The target was guanylate kinase from Bacillota.

Target sequence: MKNKGLLIVLSGPSGVGKGTICEKLVGARDDISVSVSVTTRKPRVIDKEGVTYFFRSRSEFEEMIKANKFLEWAEYSGNYYGTPVELIDEKLERGEDVILEIEVQGALKVLGKRKDALSVFVAPPDEEALYARLRNRGTETEEQIEKRIKAAEEELKHKNKYDYIVVNDVLEDAVVEIERIIKNEKEKDAK

Starting minibinder sequence: SKEPLRKMSREEFARIQRAIEKEAERVAKMGDDEKRIRLIKAALRILDGTRDHLEELKLAAMDSDDDEHQLYAEALKIVKALKISLMRELRRLQ

Co-folded model of the target and the binder:
């Protein structure tokens, strides 16, 4: 008999390598997954229901909002995207860990609702290195660069609201550290 | 900076994505486990490069008012799903 899986909230500024860390964590185990979002966007040729997204009509999505079926949701470019709570809870009950790879504002909403969540913020090795990356992209205007730096600064403001801050300097070290955090937290729950 | 990031059109992305899926299907049909392992590793290397390129394009589109940022974010989800599937298959074969 397995203990319940962990709900893991993984955040960090754009460009920090959060997505790559996520794929390494999930690819290494069969009992961990990334939450599959619900969207109102029309599926593309390669999309598969329940694998890339859950595809729903706008009215279906709005009914799900009214029924409190999302941990968080947002609208981007005329389409809704949301994190479905029921499917996540089904996986957790089976002992499967679930990663929510979501932006800081969505993450803070989830942490307010789910006290059982383990939260990890992925940070750059130093903020100046991240800002230098954002500046050295070639063709961007100073206005575009300023917006990116401000967005990164805004996300970094909230890092101390997370249970753990993991620095991504060497990718494999960051992955190992997060694996250790998850293992240790599961061991606390098992006693 | 020497070279600006090259934008990827929706058509170019779609072609790359279909090529990756076709290669993954071809590898899954091979009977020789050693050959399959080698080809999965090569596919994962290609997908690593594709992911890195899409991450840079997404970052460059971060302040865009159109759907360009969303296109790259969605493409990254697809690449991630393919990589996870291949990584798990690789573990089963080794």
């Amino acid at each position: 008999m397995k203990n319940k899986g962990l709900l893991i909230v993984l955040s960090g500024p754009s460009g920090v390598g959060k997505g790559t860390i996520c794929e390494k964590l999930v690819g290494a185990r069969d009992d961990i997954s990334v939450s599959v979002s619900v969207t109102t966007r029309k599926p593309r040729v390669i999309d598969k229901e329940g694998v890339t997204y859950f595809f729903r009509s706008r009215s279906e999505f709005e009914e799900m909002i009214k029924a409190n079926k999302f941990l968080e949701w947002a609208e981007y470019s005329g389409n809704y995207y949301g994190t479905p709570v029921e499917l996540i809870d089904e996986k957790l009950e089976r002992g499967e860990d679930v990663i929510l790879e979501i932006e800081v504002q969505g993450a803070l909403k989830v942490l307010g609702k789910r006290k059982d969540a383990l939260s990890v913020f992925v940070a750059p090795p130093d903020e100046e290195a991240l800002y230098a990356r954002l500046r050295n992209r070639g063709t961007e205007t100073e206005e575009q660069i300023e917006k990116r730096i401000k967005a990164a600064e805004e996300e970094l403001k909230h890092k101390n609201k997370y249970d753990y801050i993991v620095v991504n300097d060497v990718l494999e070290d960051a992955v190992v550290e997060i694996e250790r955090i998850i293992k240790n937290e599961k061991e606390k729950d098992a006693k | 900076s020497k070279e600006p990031l090259r934008k990827m059109s929706r058509e170019e992305f779609a072609r790359i994505q279909r090529a990756i899926e076709k290669e993954a299907e071809r590898v899954a049909k091979m009977g020789d486990d050693e050959k399959r392992i080698r080809l999965i590793k090569a596919a994962l290397r290609i997908l690593d490069g594709t992911r890195d390129h899409l991450e840079e394009l997404k970052l460059a589109a971060m302040d865009s008012d159109d759907d360009e940022h969303q296109l790259y974010a969605e493409a990254l989800k697809i690449v991630k799903a393919l990589k996870i599937s291949l990584m798990r298959e690789l573990r089963r074969l080794q």

All structures and outcomes here were computed, and none was tested by experiment.

## Candidate 1: R51M

R51M replaced an arginine in the binder's second helix that formed a salt bridge with target E23. In short, predicted binding was worse. The variant could not be placed reliably on the target, but methionine has no charge, so losing the pairing with E23 was a plausible cause.

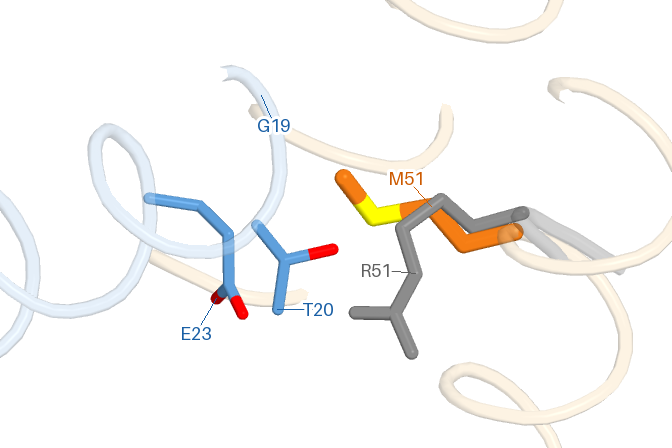
R51M beside target G19, T20 and E23, with the old side chain gray, the new one orange and target residues blue. Each close-up shows one of several predicted models, with close polar atoms joined by dashes; some don't hold up in repeat predictions, and the text doesn't count them.

## Candidate 2: R51Q and I78V

R51Q changed the same partner of target E23, while I78V shortened a third-helix residue resting against target T52. With both in place, modelled binding dropped sharply. No dependable structure emerged. Glutamine cannot form a salt bridge and valine has less reach than isoleucine, so either substitution may have contributed.

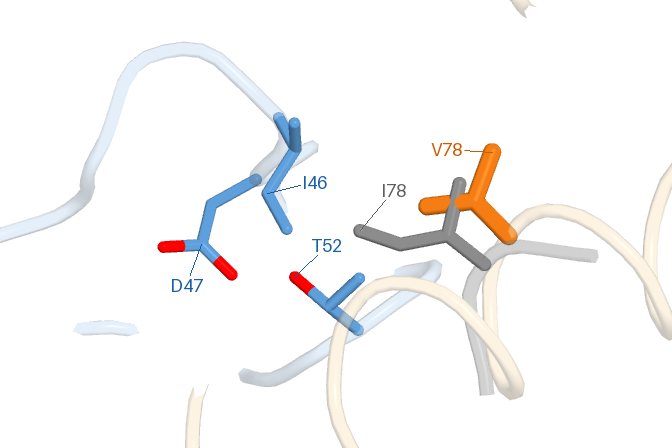
I78V near target I46, D47 and T52.

## Candidate 3: L5F and K83R

L5F altered a binder loop residue with no lasting target contact, and K83R replaced a third-helix lysine salt-bridged to target E23. Versus the working design, still the starting sequence, the pair was predicted to bind far worse. Its placement was uncertain, and since arginine kept the positive charge, the earlier contacts did not explain the loss.

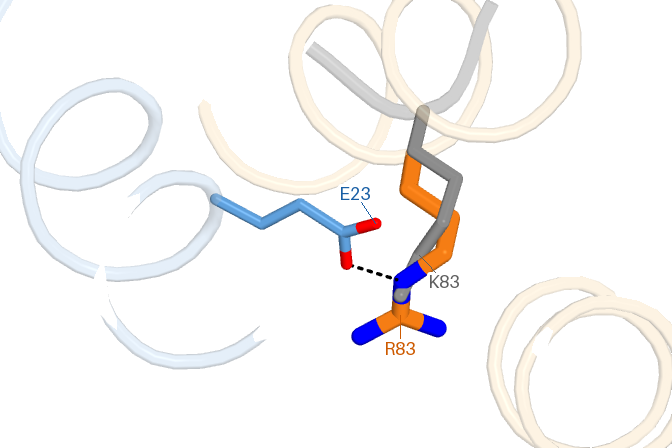
K83R beside target E23.

## Candidate 4: E74R and R91A

E74R reversed the charge of a third-helix glutamate paired with target R41 and R44. R91A removed an arginine that lay against target A28 and R29 and paired with D30. Predicted affinity stood far below that of the working design. The new contacts were unresolved. Repulsion between binder R74 and the target's arginines seemed likely, though R91A could not be excluded.

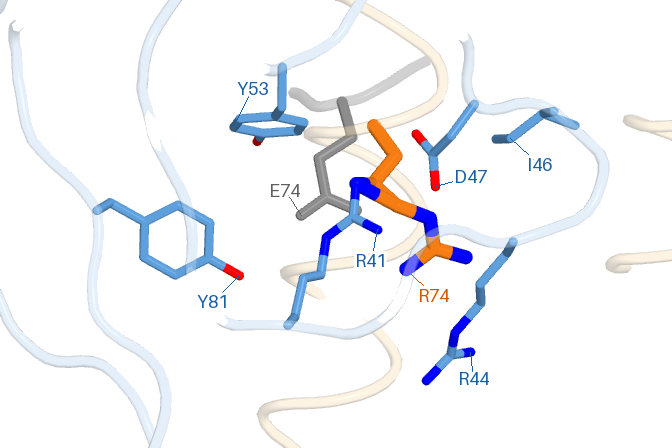
E74R among target R41, R44, D47 and Y53.

## Candidate 5: D63E

D63E lengthened a binder loop aspartate that leaned on target K147. The variant's computed affinity was much lower than the working design's. No trustworthy arrangement was found. With the charge unchanged, the result suggested that this loop position was sensitive to side-chain length or shape.

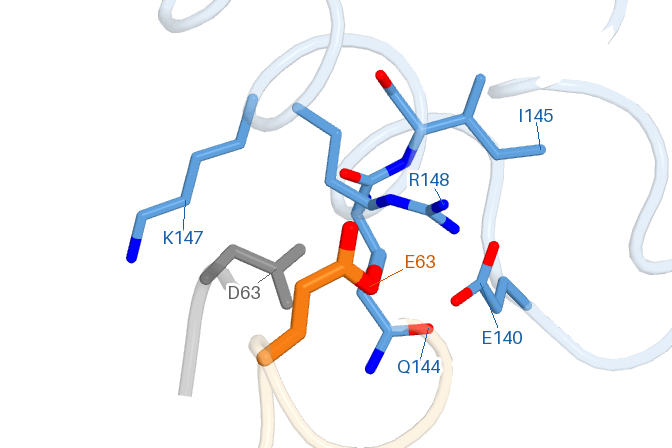
D63E near target Q144, K147 and R148.

## Candidate 6: L59A

L59A trimmed a second-helix leucine that nestled against target L134 and R137 and made a backbone hydrogen bond to R148. The short version was a prediction of much weaker binding. The binder's position was left in doubt, but alanine's single methyl group probably could not replace the leucine's hydrophobic packing.

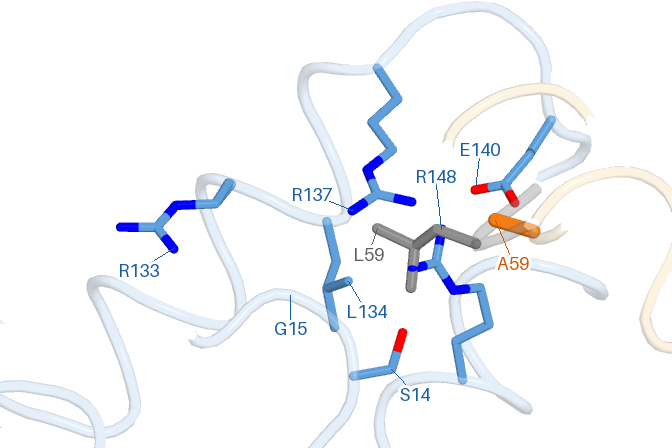
L59A among target S14, L134, R137 and R148.

## Candidate 7: S64V and K83Y

S64V changed a binder loop serine without a consistent target partner, and K83Y replaced the lysine paired with target E23. Modelled binding rose, and this became the working design.

Binder Y83 lay against target E23 and K24 and hydrogen-bonded to K24, while binder V64 grazed target E140, Q144 and R148. Binder R51 also gained packing against E23. A broad ring with a hydroxyl may have repaid the lost salt bridge, although neither substitution was tested alone.

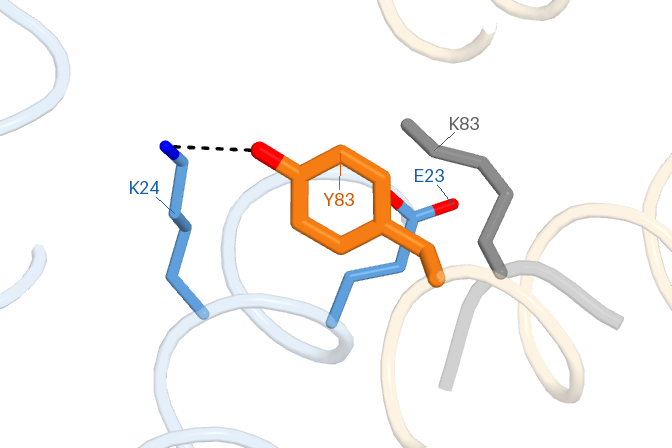
K83Y beside target E23 and K24.

## Candidate 8: D63W and D66I

D63W replaced the loop aspartate, now making a backbone hydrogen bond to target Q144. D66I replaced a third-helix aspartate that brushed target Y76 and S77. Versus the working design, this candidate was expected to bind far worse. Its contacts could not be established. Tryptophan's bulk may have suited the loop poorly, in keeping with D63E, but D66I could also have mattered.

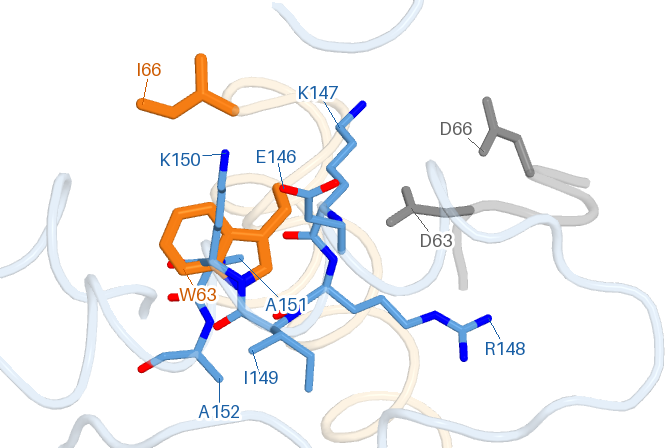
The D63W and D66I variant laid onto the earlier design's pose, with target E146 through A152.

## Candidate 9: F13M and R91Y

F13M removed a first-helix ring resting on target I46. R91Y replaced the arginine that touched target A28 and R29, hydrogen-bonded to the A28 backbone and paired with D30. Computed affinity stood far below the working design's. Without a reliable structure, the loss of aromatic packing and the loss of polar contacts both remained possible causes.

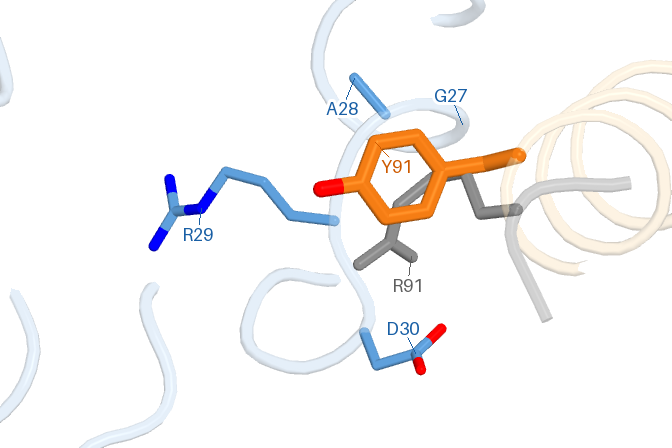
R91Y near target G27, A28, R29 and D30.

## Candidate 10: R10L

R10L replaced a first-helix arginine that sat close to another positive charge, target R44. The variant's predicted affinity was higher, and it became the working design.

Binder L10 settled against target V45 and I46. Binder E21 and R92 gained salt bridges to target K48 and D30, respectively. Meanwhile, binder D67 lost its bridge to target R44, and binder L71 and E74 left target I46. Relief of charge repulsion was a likely reason for the gain, perhaps helped by the new packing.

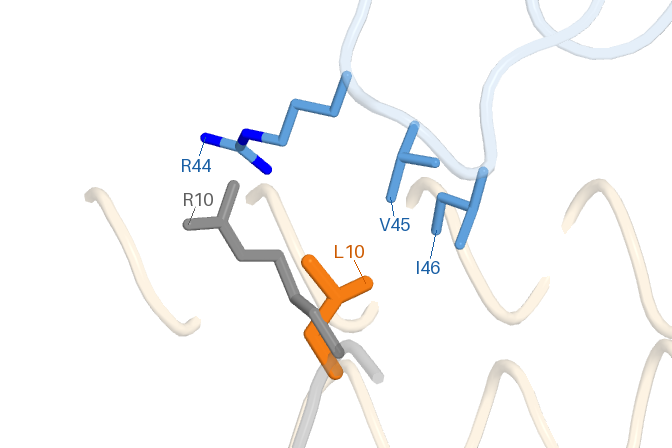
R10L beside target R44, V45 and I46.

## Candidate 11: L10E and H69Y

L10E exchanged the leucine on target V45 and I46 for an acid, and H69Y replaced a third-helix histidine that skimmed target Y76. In brief, predicted binding hardly changed, and the working design was kept.

Binder E10 lay against target R44 and hydrogen-bonded to the V45 backbone, while binder Y69 found no regular partner. Binder D67 regained its bridge to R44. This suggested that avoiding positive charge at position 10 mattered more than being hydrophobic, though H69Y blurred the comparison.

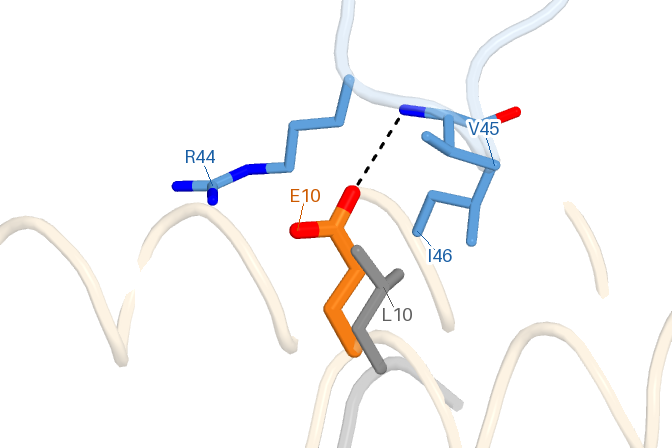
L10E beside target R44, V45 and I46.

## Candidate 12: L71Y and R91Y

L71Y enlarged a third-helix leucine touching target R44, and R91Y again replaced the arginine engaging target A28 and D30. Modelled binding held about steady, and neither substitution was carried forward.

Binder Y71 met target I46, while binder Y91 stayed against target A28 without the hydrogen bond or salt bridge. Either those bonds were dispensable or Y71 compensated. The result hinted that F13M had been the costlier substitution in candidate 9.

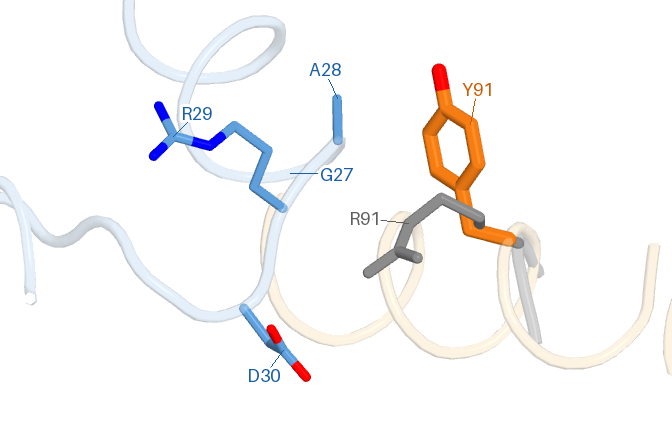
R91Y with target G27, A28, R29 and D30.

## Candidate 13: M62L and I78E

M62L changed a binder loop methionine lying against target R148, and I78E put an acid where isoleucine met target K48 and T52. Versus the working design, the pair was predicted to bind far worse.

Binder L62 still met target R148 and added a backbone hydrogen bond to it. Binder E78 touched target I46 and T52 but formed no salt bridge. Partly burying an unpaired charge may have been costly, although M62L could have shared responsibility.

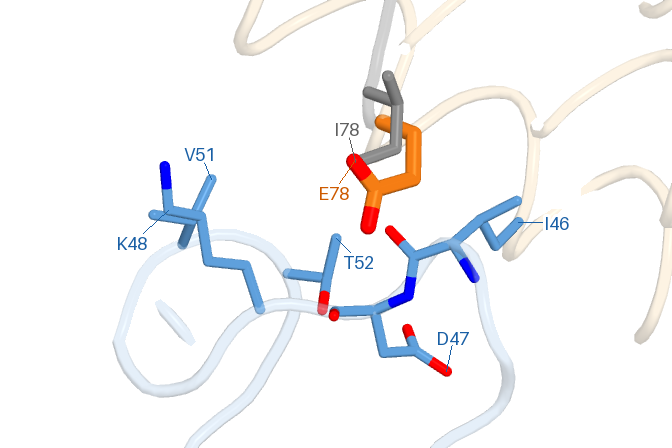
I78E among target I46, D47, K48 and T52.

## Candidate 14: K2N and E74Y

K2N altered a binder loop lysine with no persistent target contact. E74Y replaced the glutamate that bridged target R41 and R44 while lying near the acidic D47. Expected affinity stood far below that of the working design.

Binder N2 remained unengaged. Binder Y74 hydrogen-bonded to target R41 and Y81 and rested against R41, R44 and Y53. These contacts probably could not replace the salt bridges, a reading consistent with candidate 4, though neither candidate isolated position 74.

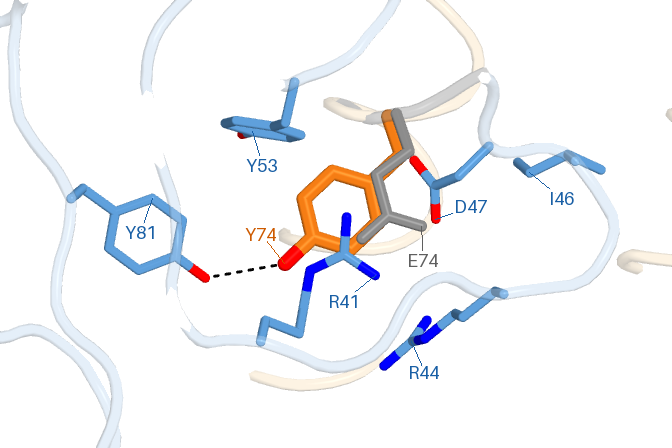
E74Y among target R41, R44, Y53 and Y81.

## Candidate 15: K80I

K80I replaced a third-helix lysine that lay along target E23 and paired with E101. The variant's computed affinity was lower than the working design's.

Binder I80 touched target G19 and E23, but the salt bridge was gone. Like charges also drew close: binder D48 to target E23, and binder R51 to target K24. Poorer charge matching was the likely cost.

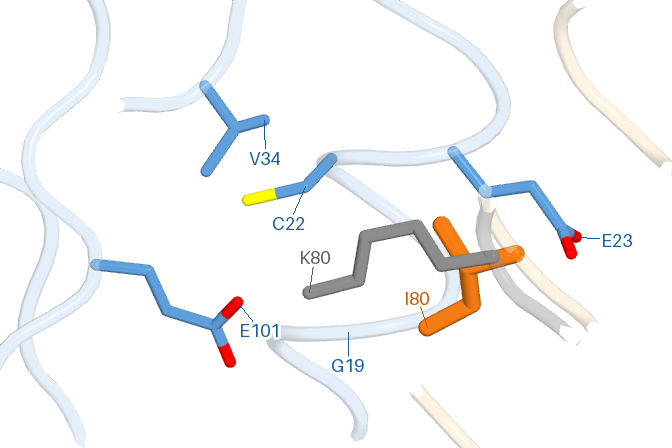
K80I near target G19, E23 and E101.

## Candidate 16: D63G and E74D

D63G removed a loop side chain in light contact with target Q144 and K147, and E74D shortened the acid paired with target R41 and R44. In short, predicted binding was better, and both substitutions joined the working design.

Binder G63 still only brushed its neighbors. Binder D74 kept both salt bridges, gained packing and a hydrogen bond with target Y53, and no longer sat close to target D47. The shorter acid may have preserved attraction while easing repulsion, and glycine may have relaxed the loop. Their separate contributions were unknown.

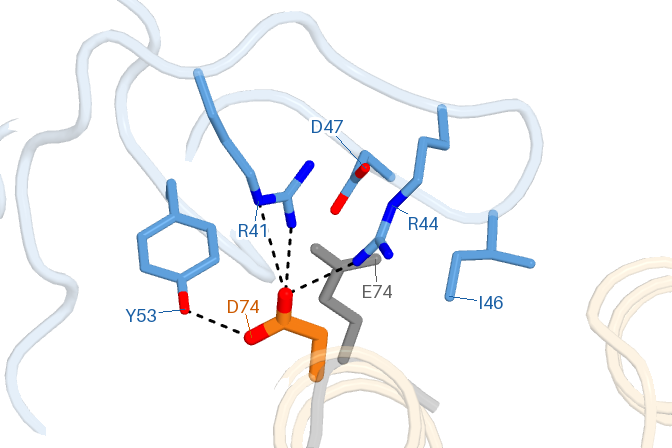
E74D among target R41, R44, D47 and Y53.

## What the predictions favored

Candidate 16 was the best overall. It carried R10L, D63G, S64V, E74D and K83Y, and was predicted to bind far better than the start, with a confidently modelled interface.

Final sequence: SKEPLRKMSLEEFARIQRAIEKEAERVAKMGDDEKRIRLIKAALRILDGTRDHLEELKLAAMGVDDDEHQLYADALKIVKALYISLMRELRRLQ

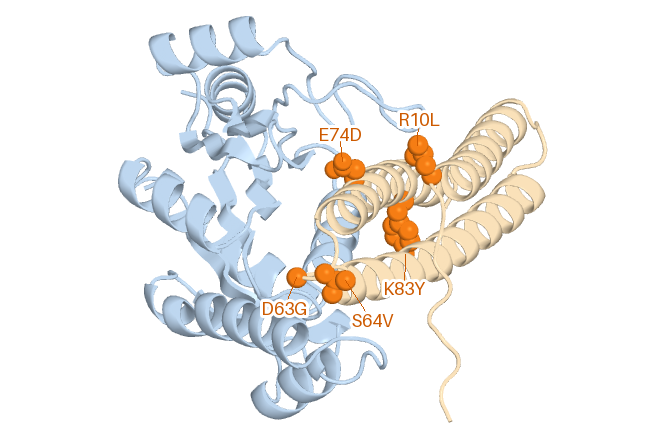
The whole final complex, with the target pale blue, the binder pale orange and side chains that differ from the start as orange spheres.

The predictions favored matched charges: binder R51 facing target E23, binder K80 facing target E101, and an acid at position 74, possibly best as aspartate, facing target R41 and R44. Binder E56 and R88 also paired with target R137 and D30, respectively, but were never varied.

For packing, they favored leucine at binder position 59 against target L134 and R137. Less directly, paired substitutions supported binder F13 on target I46, binder I78 on target T52, and binder Y83 on target E23 and K24, together with binder V64 beside target Q144.

The choices to avoid were positive charge at binder positions 10 and 74 near target R44, neutral replacements at 51 or 80, a truncated side chain at 59, and probably anything larger than aspartate at 63.